# Designing a minibinder for an ASCH domain-containing protein from Anaerolineae

Target sequence: MIFQHTLDNVLAERKTQTRRVIHSGDAEIRGRYNRIEAVLTNGRLKWVVGRTYAVQAGRCEPSIARIQITKINSQCVKYISTRDAIEEGFSSKREFLETWKKIHGPNSLDLRVWIVNFKLVAEAIEGYPTADIINIKDKLEVSISDANRRPGYSR

Starting binder: MSLEQLLEILAKVAKEQVAERRARGRNVTSNSIREIVRILVRQLAGYFENKEEQAGMYDRVLARVQ

Predicted complex (target, then binder):
């Protein structure tokens, strides 16, 4: 999935949902409790709840993280809540809707959207060897251990 | 550990990772740096009181390394 202008919000875990316009070739598969389990585009699987997807800065860019889709819903975009706007990575509903209109046009508030909820996952990163990244947690645990051995520590 | 101590350690380690890759002749892009910073900050998720602290640390480390 591409996050051209909100990439740092995804990577910092400020952003946990994204709204994408519903197109005429889109369909949904519903499962237990009438929950959306998958979205199709022109008969092809696009998103499946529970699956992981690449995070990309742009088209044809390498994956730099992975997200797991946790839930899919739909709405008319103008009914976004203030809390949902914060989870989109914006400071307010007004900021989100103004940005939305800049991208999709002044009459775009009546558009229906998929609401894709997700979490960042700690899977191996394609094209970047995980073995090259130091485990900083072990370094900190050693430092904490050394502090606890020092004379005068009472707690 | 204080947030300032965590920032200093994270920024130092991130800079070392970038320098090591460049020394090997690898091209380190802005997105490569973001990836390094994300991985390091996320390893320390348990040391933050809340999500806002963790997200702020990502921003601060990224700013120090770029």
């Amino acid at each position: 999935m591409i996050f051209q202008h909100t990439l740092d919000n995804v990577l910092a875990e400020r952003k946990t949902q994204t709204r994408r316009v519903i197109h005429s070739g889109d369909a949904e598969i519903r499962g237990r409790y009438n929950r959306i389990e998958a979205v199709l585009t022109n008969g092809r699987l696009k998103w499946v709840v529970g699956r992981t997807y690449a995070v990309q800065a742009g088209r044809c860019e390498p994956s730099i993280a992975r997200i797991q889709i946790t839930k899919i819903n739909s709405q008319c975009v103008k009914y976004i809540s203030t809390r949902d706007a914060i989870e989109e990575g914006f400071s307010s509903k007004r900021e989100f809707l103004e940005t939305w209109k800049k991208i999709h046009g002044p009459n775009s508030l009546d558009l229906r959207v998929w609401i894709v909820n997700f979490k960042l996952v700690a899977e191996a990163i394609e094209g970047y060897p995980t073995a090259d990244i130091i485990n900083i947690k072990d370094k900190l645990e050693v430092s904490i251990s050394d502090a606890n051995r020092r004379p005068g520590y009472s707690r | 550990m204080s947030l300032e101590q965590l920032l200093e350690i994270l920024a130092k380690v991130a800079k070392e990772q970038v320098a090591e890759r460049r020394a090997r002749g690898r091209n380190v892009t802005s997105n490569s740096i973001r990836e390094i910073v994300r991985i390091l900050v996320r390893q320390l998720a348990g040391y933050f009181e809340n999500k806002e602290e963790q997200a702020g640390m990502y921003d601060r480390v990224l700013a120090r390394v770029q």

Every structure and outcome here comes from computer prediction, with nothing measured in a lab.

## Binder helix 3 and the end of helix 2

Compared with the starting design, our first incumbent, does Q54Y in helix 3 improve predicted binding? No, predicted binding declines. The binder's Q54 hydrogen-bonds to the target's E13, and tyrosine keeps that bond while also resting against E13. Farther away, binder I9 and L10 leave the target's I136 for S143 and L140, and binder M1 moves from L140 to A147. The local contacts do not explain the decline, though this rearrangement may contribute. Q54 stays.

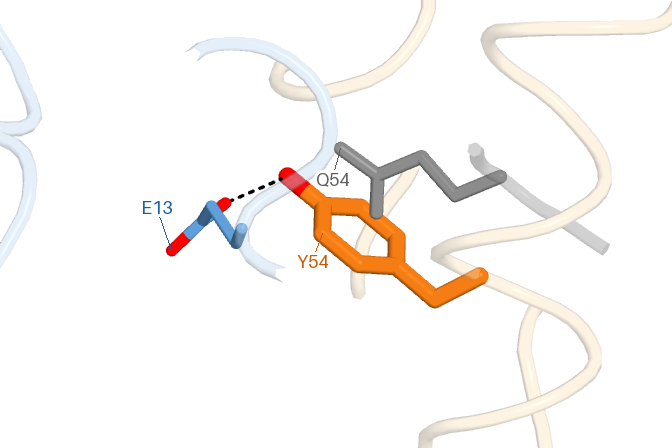
Q54Y beside the target's E13, with the old side chain in gray, the new one in orange and target residues in blue. Only one of the repeated predictions is pictured each time, with dashes for its possible hydrogen bonds; some don't hold up in repeat predictions, and the text doesn't count them.

Is L44F, in helix 2, predicted to strengthen or weaken binding? It is predicted to weaken it. Leucine lies against the target's I136, K137 and L140. Phenylalanine reaches the same residues, but the binder shifts: its L10 and V13 lose the target's I136, and its R26 loses a salt bridge to D132. The larger ring probably fits only by displacing the binder, and L44 is kept.

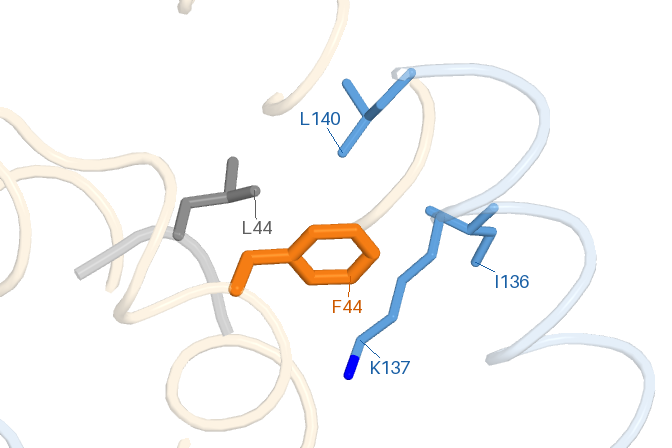
L44F with the target's I136, K137 and L140.

How does predicted affinity respond to Y58W in helix 3? It falls. The binder's Y58 does two jobs, hydrogen-bonding to the target's D8 while nestling against D8, L11 and A12. Tryptophan is bulkier and lacks the hydroxyl, so it may suit neither job. The variant cannot be placed reliably on the target, which leaves that explanation tentative. Y58 remains.

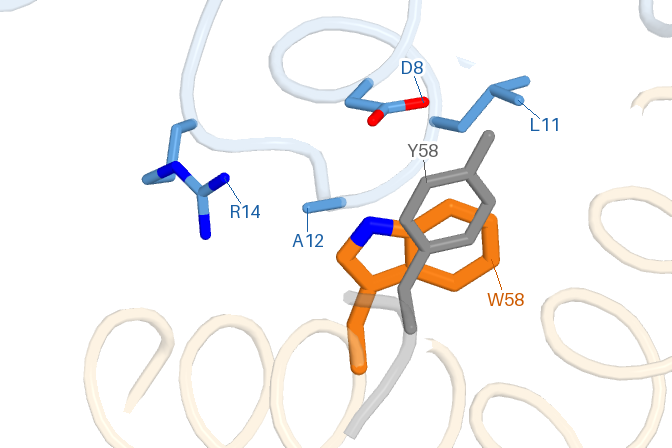
Y58W with the target's D8, L11, A12 and R14.

If A55Y went into helix 3, would the modelled complex be more or less stable? Much less stable. The alanine sits against the target's A12 and R14, and with tyrosine there, no dependable bound arrangement emerges. A methyl group in direct contact suggests that the two proteins approach closely here, probably too closely for an aromatic ring. The incumbent keeps A55.

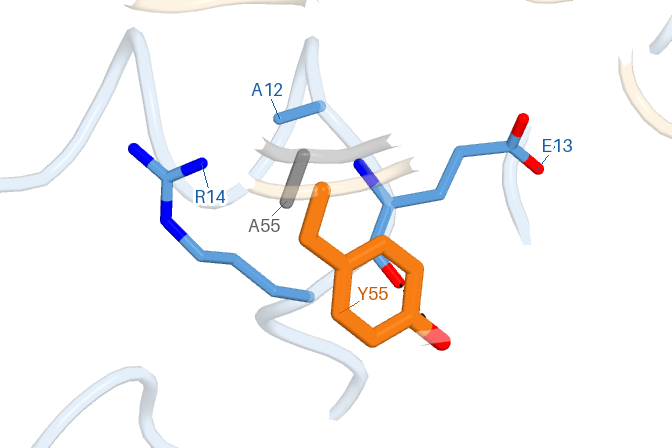
A55Y with the target's A12, E13 and R14.

Would you expect D59H, a turn further along, to help the binder engage the target? No, it should hinder engagement. The aspartate forms a salt bridge with the target's R14. Histidine instead touches the target's D8 and N9 and hydrogen-bonds to N9. Meanwhile, binder R38 loses its bond to the target's I64 backbone, and binder R42 loses contact with V121. The new contacts apparently cannot make up for the missing charge pair, so D59 stays.

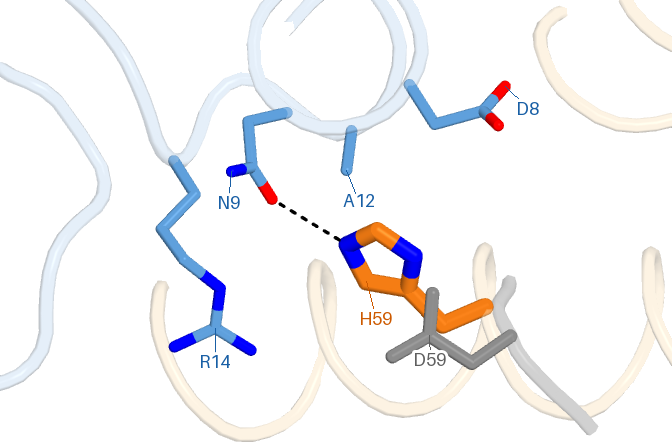
D59H with the target's D8, N9, A12 and R14.

## The middle of binder helix 2

Does I39G improve predicted binding over the incumbent? No, predicted binding drops sharply. The binder's I39 makes a hydrophobic contact with the target's I133, and the glycine variant has no trustworthy position on the target. Glycine removes the whole side chain and also tends to destabilize helices, so lost contact, a looser helix or both could be responsible. I39 is retained.

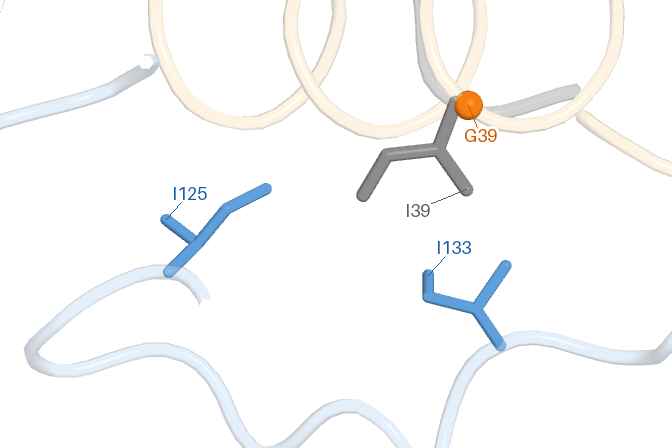
I39G laid onto the earlier design's pose, with the target's I125 and I133.

Is the neighboring change R38F predicted to strengthen or weaken binding? It is predicted to strengthen it. Arginine lies across the target's L11, A65 and L120 and hydrogen-bonds to the backbone of I64. Phenylalanine gives up the bond but covers the same three nonpolar residues, which likely suit an uncharged ring better than a charged side chain. Binder E35 also gains contact with the target's I64, while binder I9 loses I136. The R38F design becomes the incumbent.

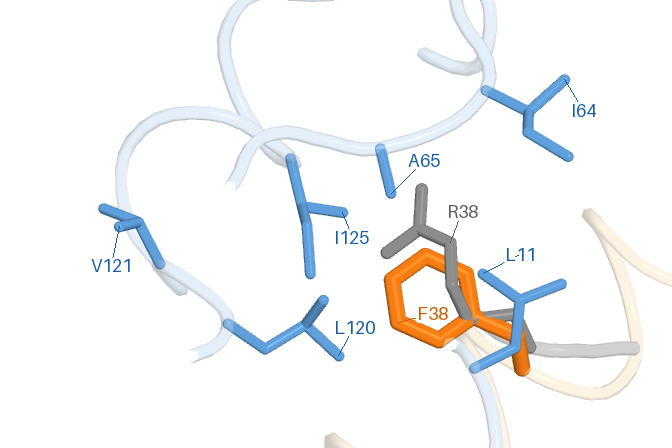
R38F with the target's L11, I64, A65, L120, V121 and I125.

## Arginines in helix 1, the loop and helix 2

What happens to predicted affinity with R21M in helix 1? It rises. In the incumbent, R21 only grazes the target's D132 and I133, and methionine makes no lasting contact at all. The differences lie elsewhere: binder M1, I39 and Q43 gain the target's A147, K137 and L140, respectively, while Q43 leaves I136 and binder E16 loses a salt bridge to K139. Any benefit seems indirect, and the contacts do not settle its cause. R21M joins R38F in the incumbent.

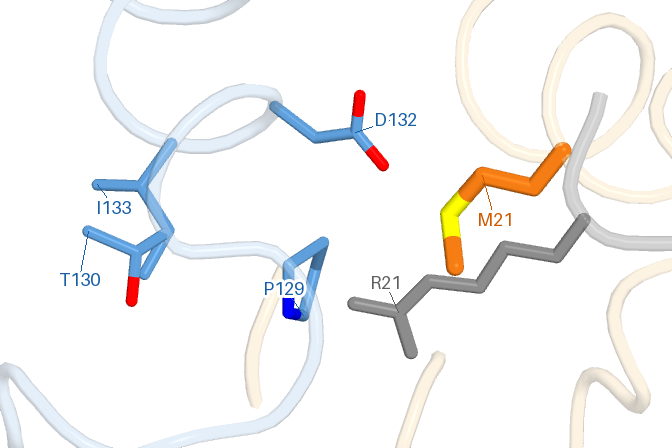
R21M with the target's P129, T130, D132 and I133.

With R34E in helix 2, would the modelled complex be more or less stable? Far less stable. The binder's R34 rests against the target's D8 and forms a salt bridge with it. Glutamate would put a negative charge beside that aspartate, and the prediction finds no convincing way to dock the variant. Trading attraction for repulsion is the likely cause, and R34 stays.

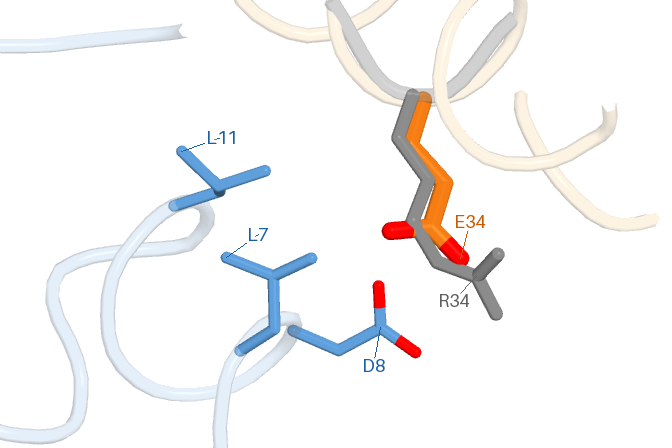
R34E laid onto the earlier design's pose, with the target's L7, D8 and L11.

Should R26E, in the loop after helix 1, help the binder engage the target? No, predicted engagement seems essentially unaffected. The salt bridge from R26 to the target's D132 gives way to two negative charges close together. Binder F38 also loses the target's E123, and binder Q43 loses a hydrogen bond to E141. Perhaps a loop can accommodate repulsion more easily than a helix can. Either way, the salt bridges in a model need not matter equally. With no clear gain, R26 is kept.

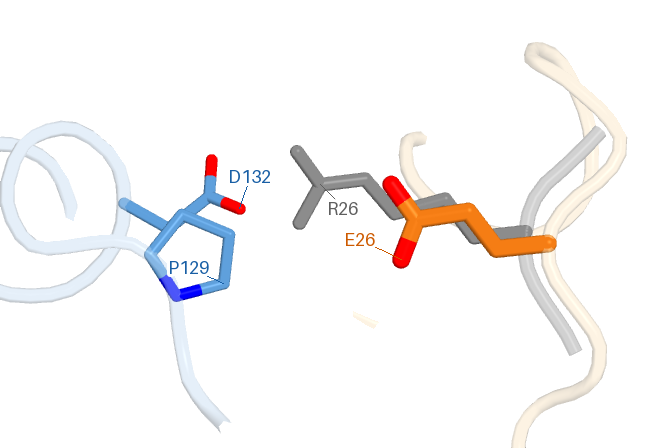
R26E with the target's P129 and D132.

## Facing the target's helix from D132 to I144

Measured against the incumbent, does L44I improve predicted binding? No, predicted binding declines. The binder's L44 now sits against the target's L140 and I144, which isoleucine only brushes. Binder V13 and Q17 gain contacts with the target's K139, but binder M1 and I9 lose I144, and binder R24 loses a salt bridge to D132. Isoleucine is the same size as leucine but branches nearer the backbone. Together with L44F, this suggests that the site depends on shape as well as hydrophobicity. L44 remains.

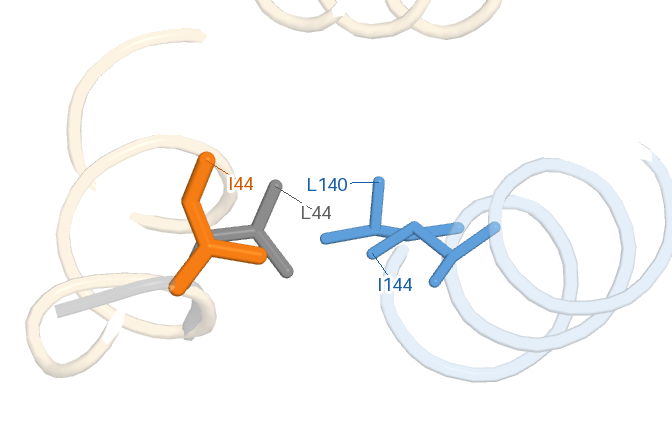
L44I with the target's L140 and I144.

Is Q17N, in helix 1, predicted to strengthen or weaken binding? It is predicted to weaken it. Glutamine leans on the target's I136, whereas asparagine, one carbon shorter, meets I133 instead. Binder V13 gains the target's K139, but binder M1, F38 and Q43 lose A147, E123 and K137, respectively. The amide group is the same, so reach may be what counts, along with asparagine's poorer fit in helices. Q17 stays.

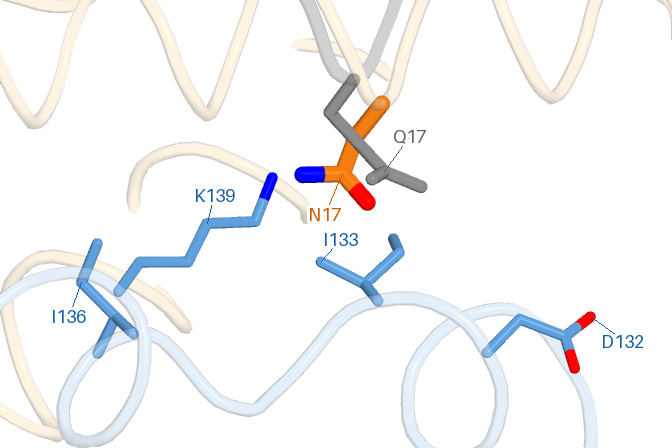
Q17N with the target's D132, I133, I136 and K139.

## Charged and polar positions in helices 2 and 3

How does predicted affinity move with R42E in helix 2? It falls steeply. The binder's R42 forms a salt bridge with the target's E13, touches L120 and hydrogen-bonds to the L120 backbone. Glutamate can neither pair with E13 nor donate that bond, and the variant's placement becomes too uncertain to read. This acidic part of the target appears to need a positive partner, so R42 is retained.

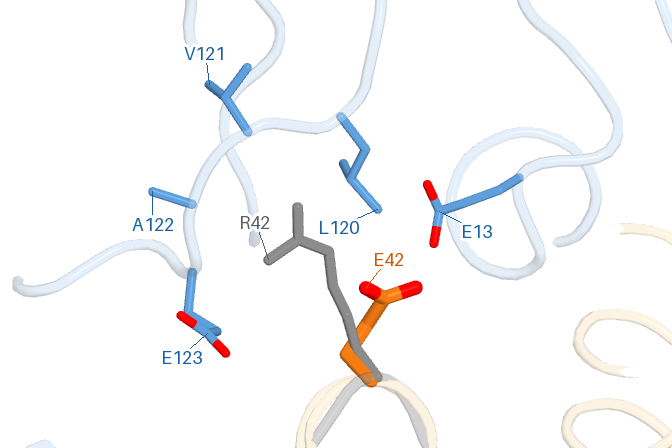
R42E laid onto the earlier design's pose, with the target's E13, L120, V121, A122 and E123.

If E35A went into the same helix, would the modelled complex be more or less stable? Less stable. Although charged, the binder's E35 serves here by lying against the target's I64. Alanine touches the target's Y128 instead, and the binder slides. Its I9, L10 and V13 gain the target's L140, I136 and I134, respectively, while L10 and V13 lose L140 and its M1 loses A147. The longer side chain may help hold the binder in register. E35 stays.

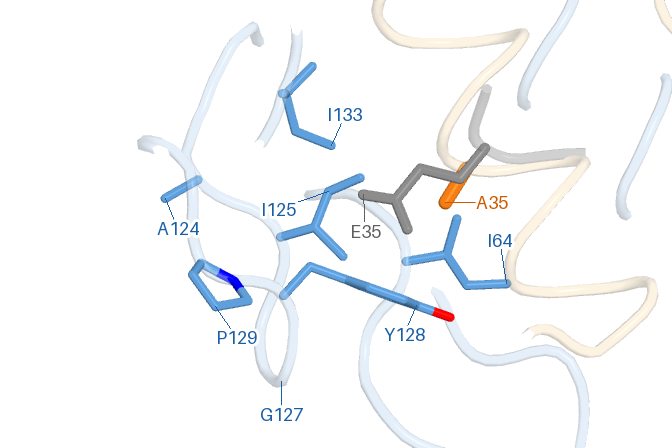
E35A with the target's I64, A124, I125, G127, Y128, P129 and I133.

Would you expect D59A, in helix 3, to help engagement? No, it should hinder engagement severely. The salt bridge to the target's R14 disappears, alanine finds no consistent partner, and binder A55 loses its own contact with R14. Histidine and alanine both give up the negative charge and both fare worse than aspartate, which points to that charge pair as an anchor. D59 is kept.

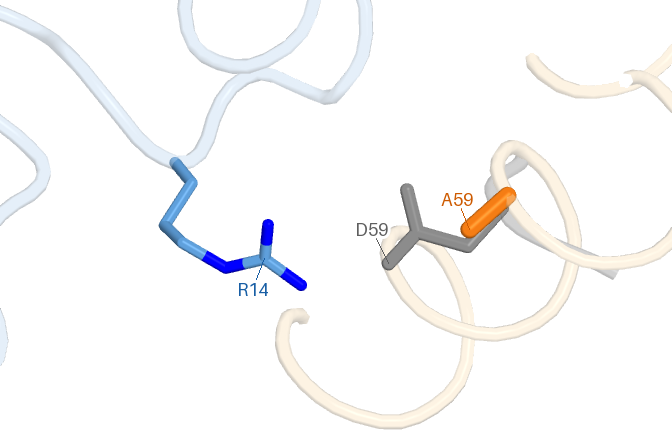
D59A with the target's R14.

Does Q54Y improve predicted binding over an incumbent that carries R38F and R21M? Yes, predicted binding improves. Glutamine's hydrogen bond to the target's E13 is replaced by one from tyrosine to the L11 backbone, and the ring settles against A12 and E13. This apparently outweighs the loss of binder R42's bond to the target's L120 backbone, Q43's bond to E141 and A55's contact with R14.

The same change hurt the starting design, where tyrosine bonded to E13 instead. Its value therefore seems to depend on the rest of the binder, though the roles of R38F and R21M cannot be separated. Q54Y is carried forward.

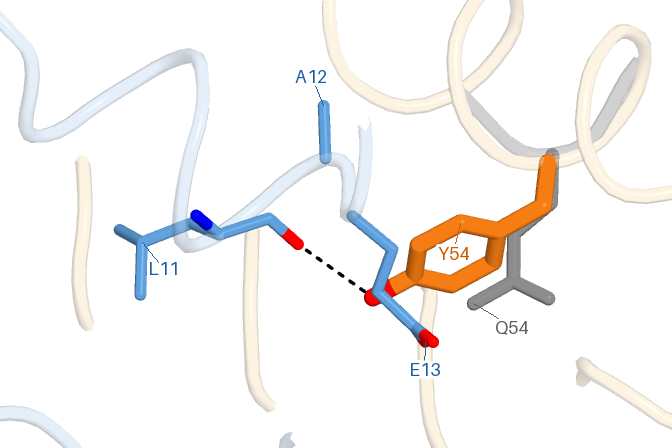
Q54Y with the target's L11, A12 and E13.

## What the target wants from a binder

The best design combines R21M, R38F and Q54Y. It has a confidently modelled interface and is predicted to bind far better than the starting design.

Final binder: MSLEQLLEILAKVAKEQVAEMRARGRNVTSNSIREIVFILVRQLAGYFENKEEYAGMYDRVLARVQ

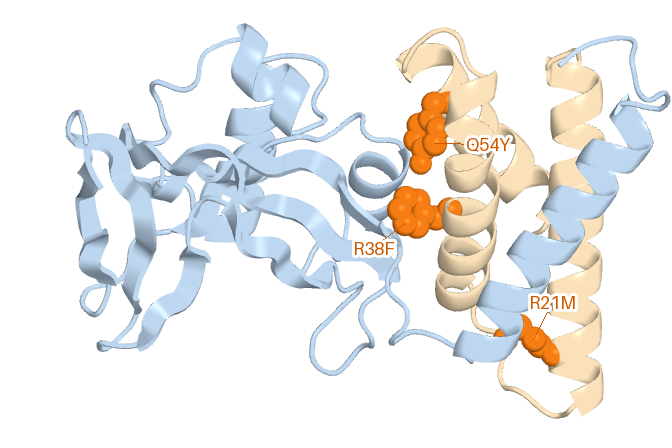
The whole final complex, with the target in pale blue, the binder in pale orange and the side chains that differ from the start as orange spheres.

The predictions favor complementary charges along the target's stretch from D8 to R14: binder R34 for D8, R42 for E13 and D59 for R14. Reversing either arginine's charge or replacing the aspartate is costly, whereas the loop position 26 tolerates a reversal. In the same region, they favor a small residue at binder position 55 and tyrosine at 58. Tyrosine at 54 helps with M21 and F38 present, where it reaches the target's L11 backbone.

On the nonpolar surfaces, the predictions favor binder F38 over the target's L11, A65 and L120, binder I39 against I133, and binder L44 against L140 and I144. The long side chains of binder Q17 and E35 appear useful for reaching the target's I136 and I64. Methionine is preferred to arginine at position 21, despite having no steady contact of its own.

The changes to avoid, by these predictions, are added bulk at binder positions 44, 55 and 58, isoleucine at 44, shortened side chains at 17, 35 and 39, and any loss of the charge pairs with the target's D8, E13 and R14.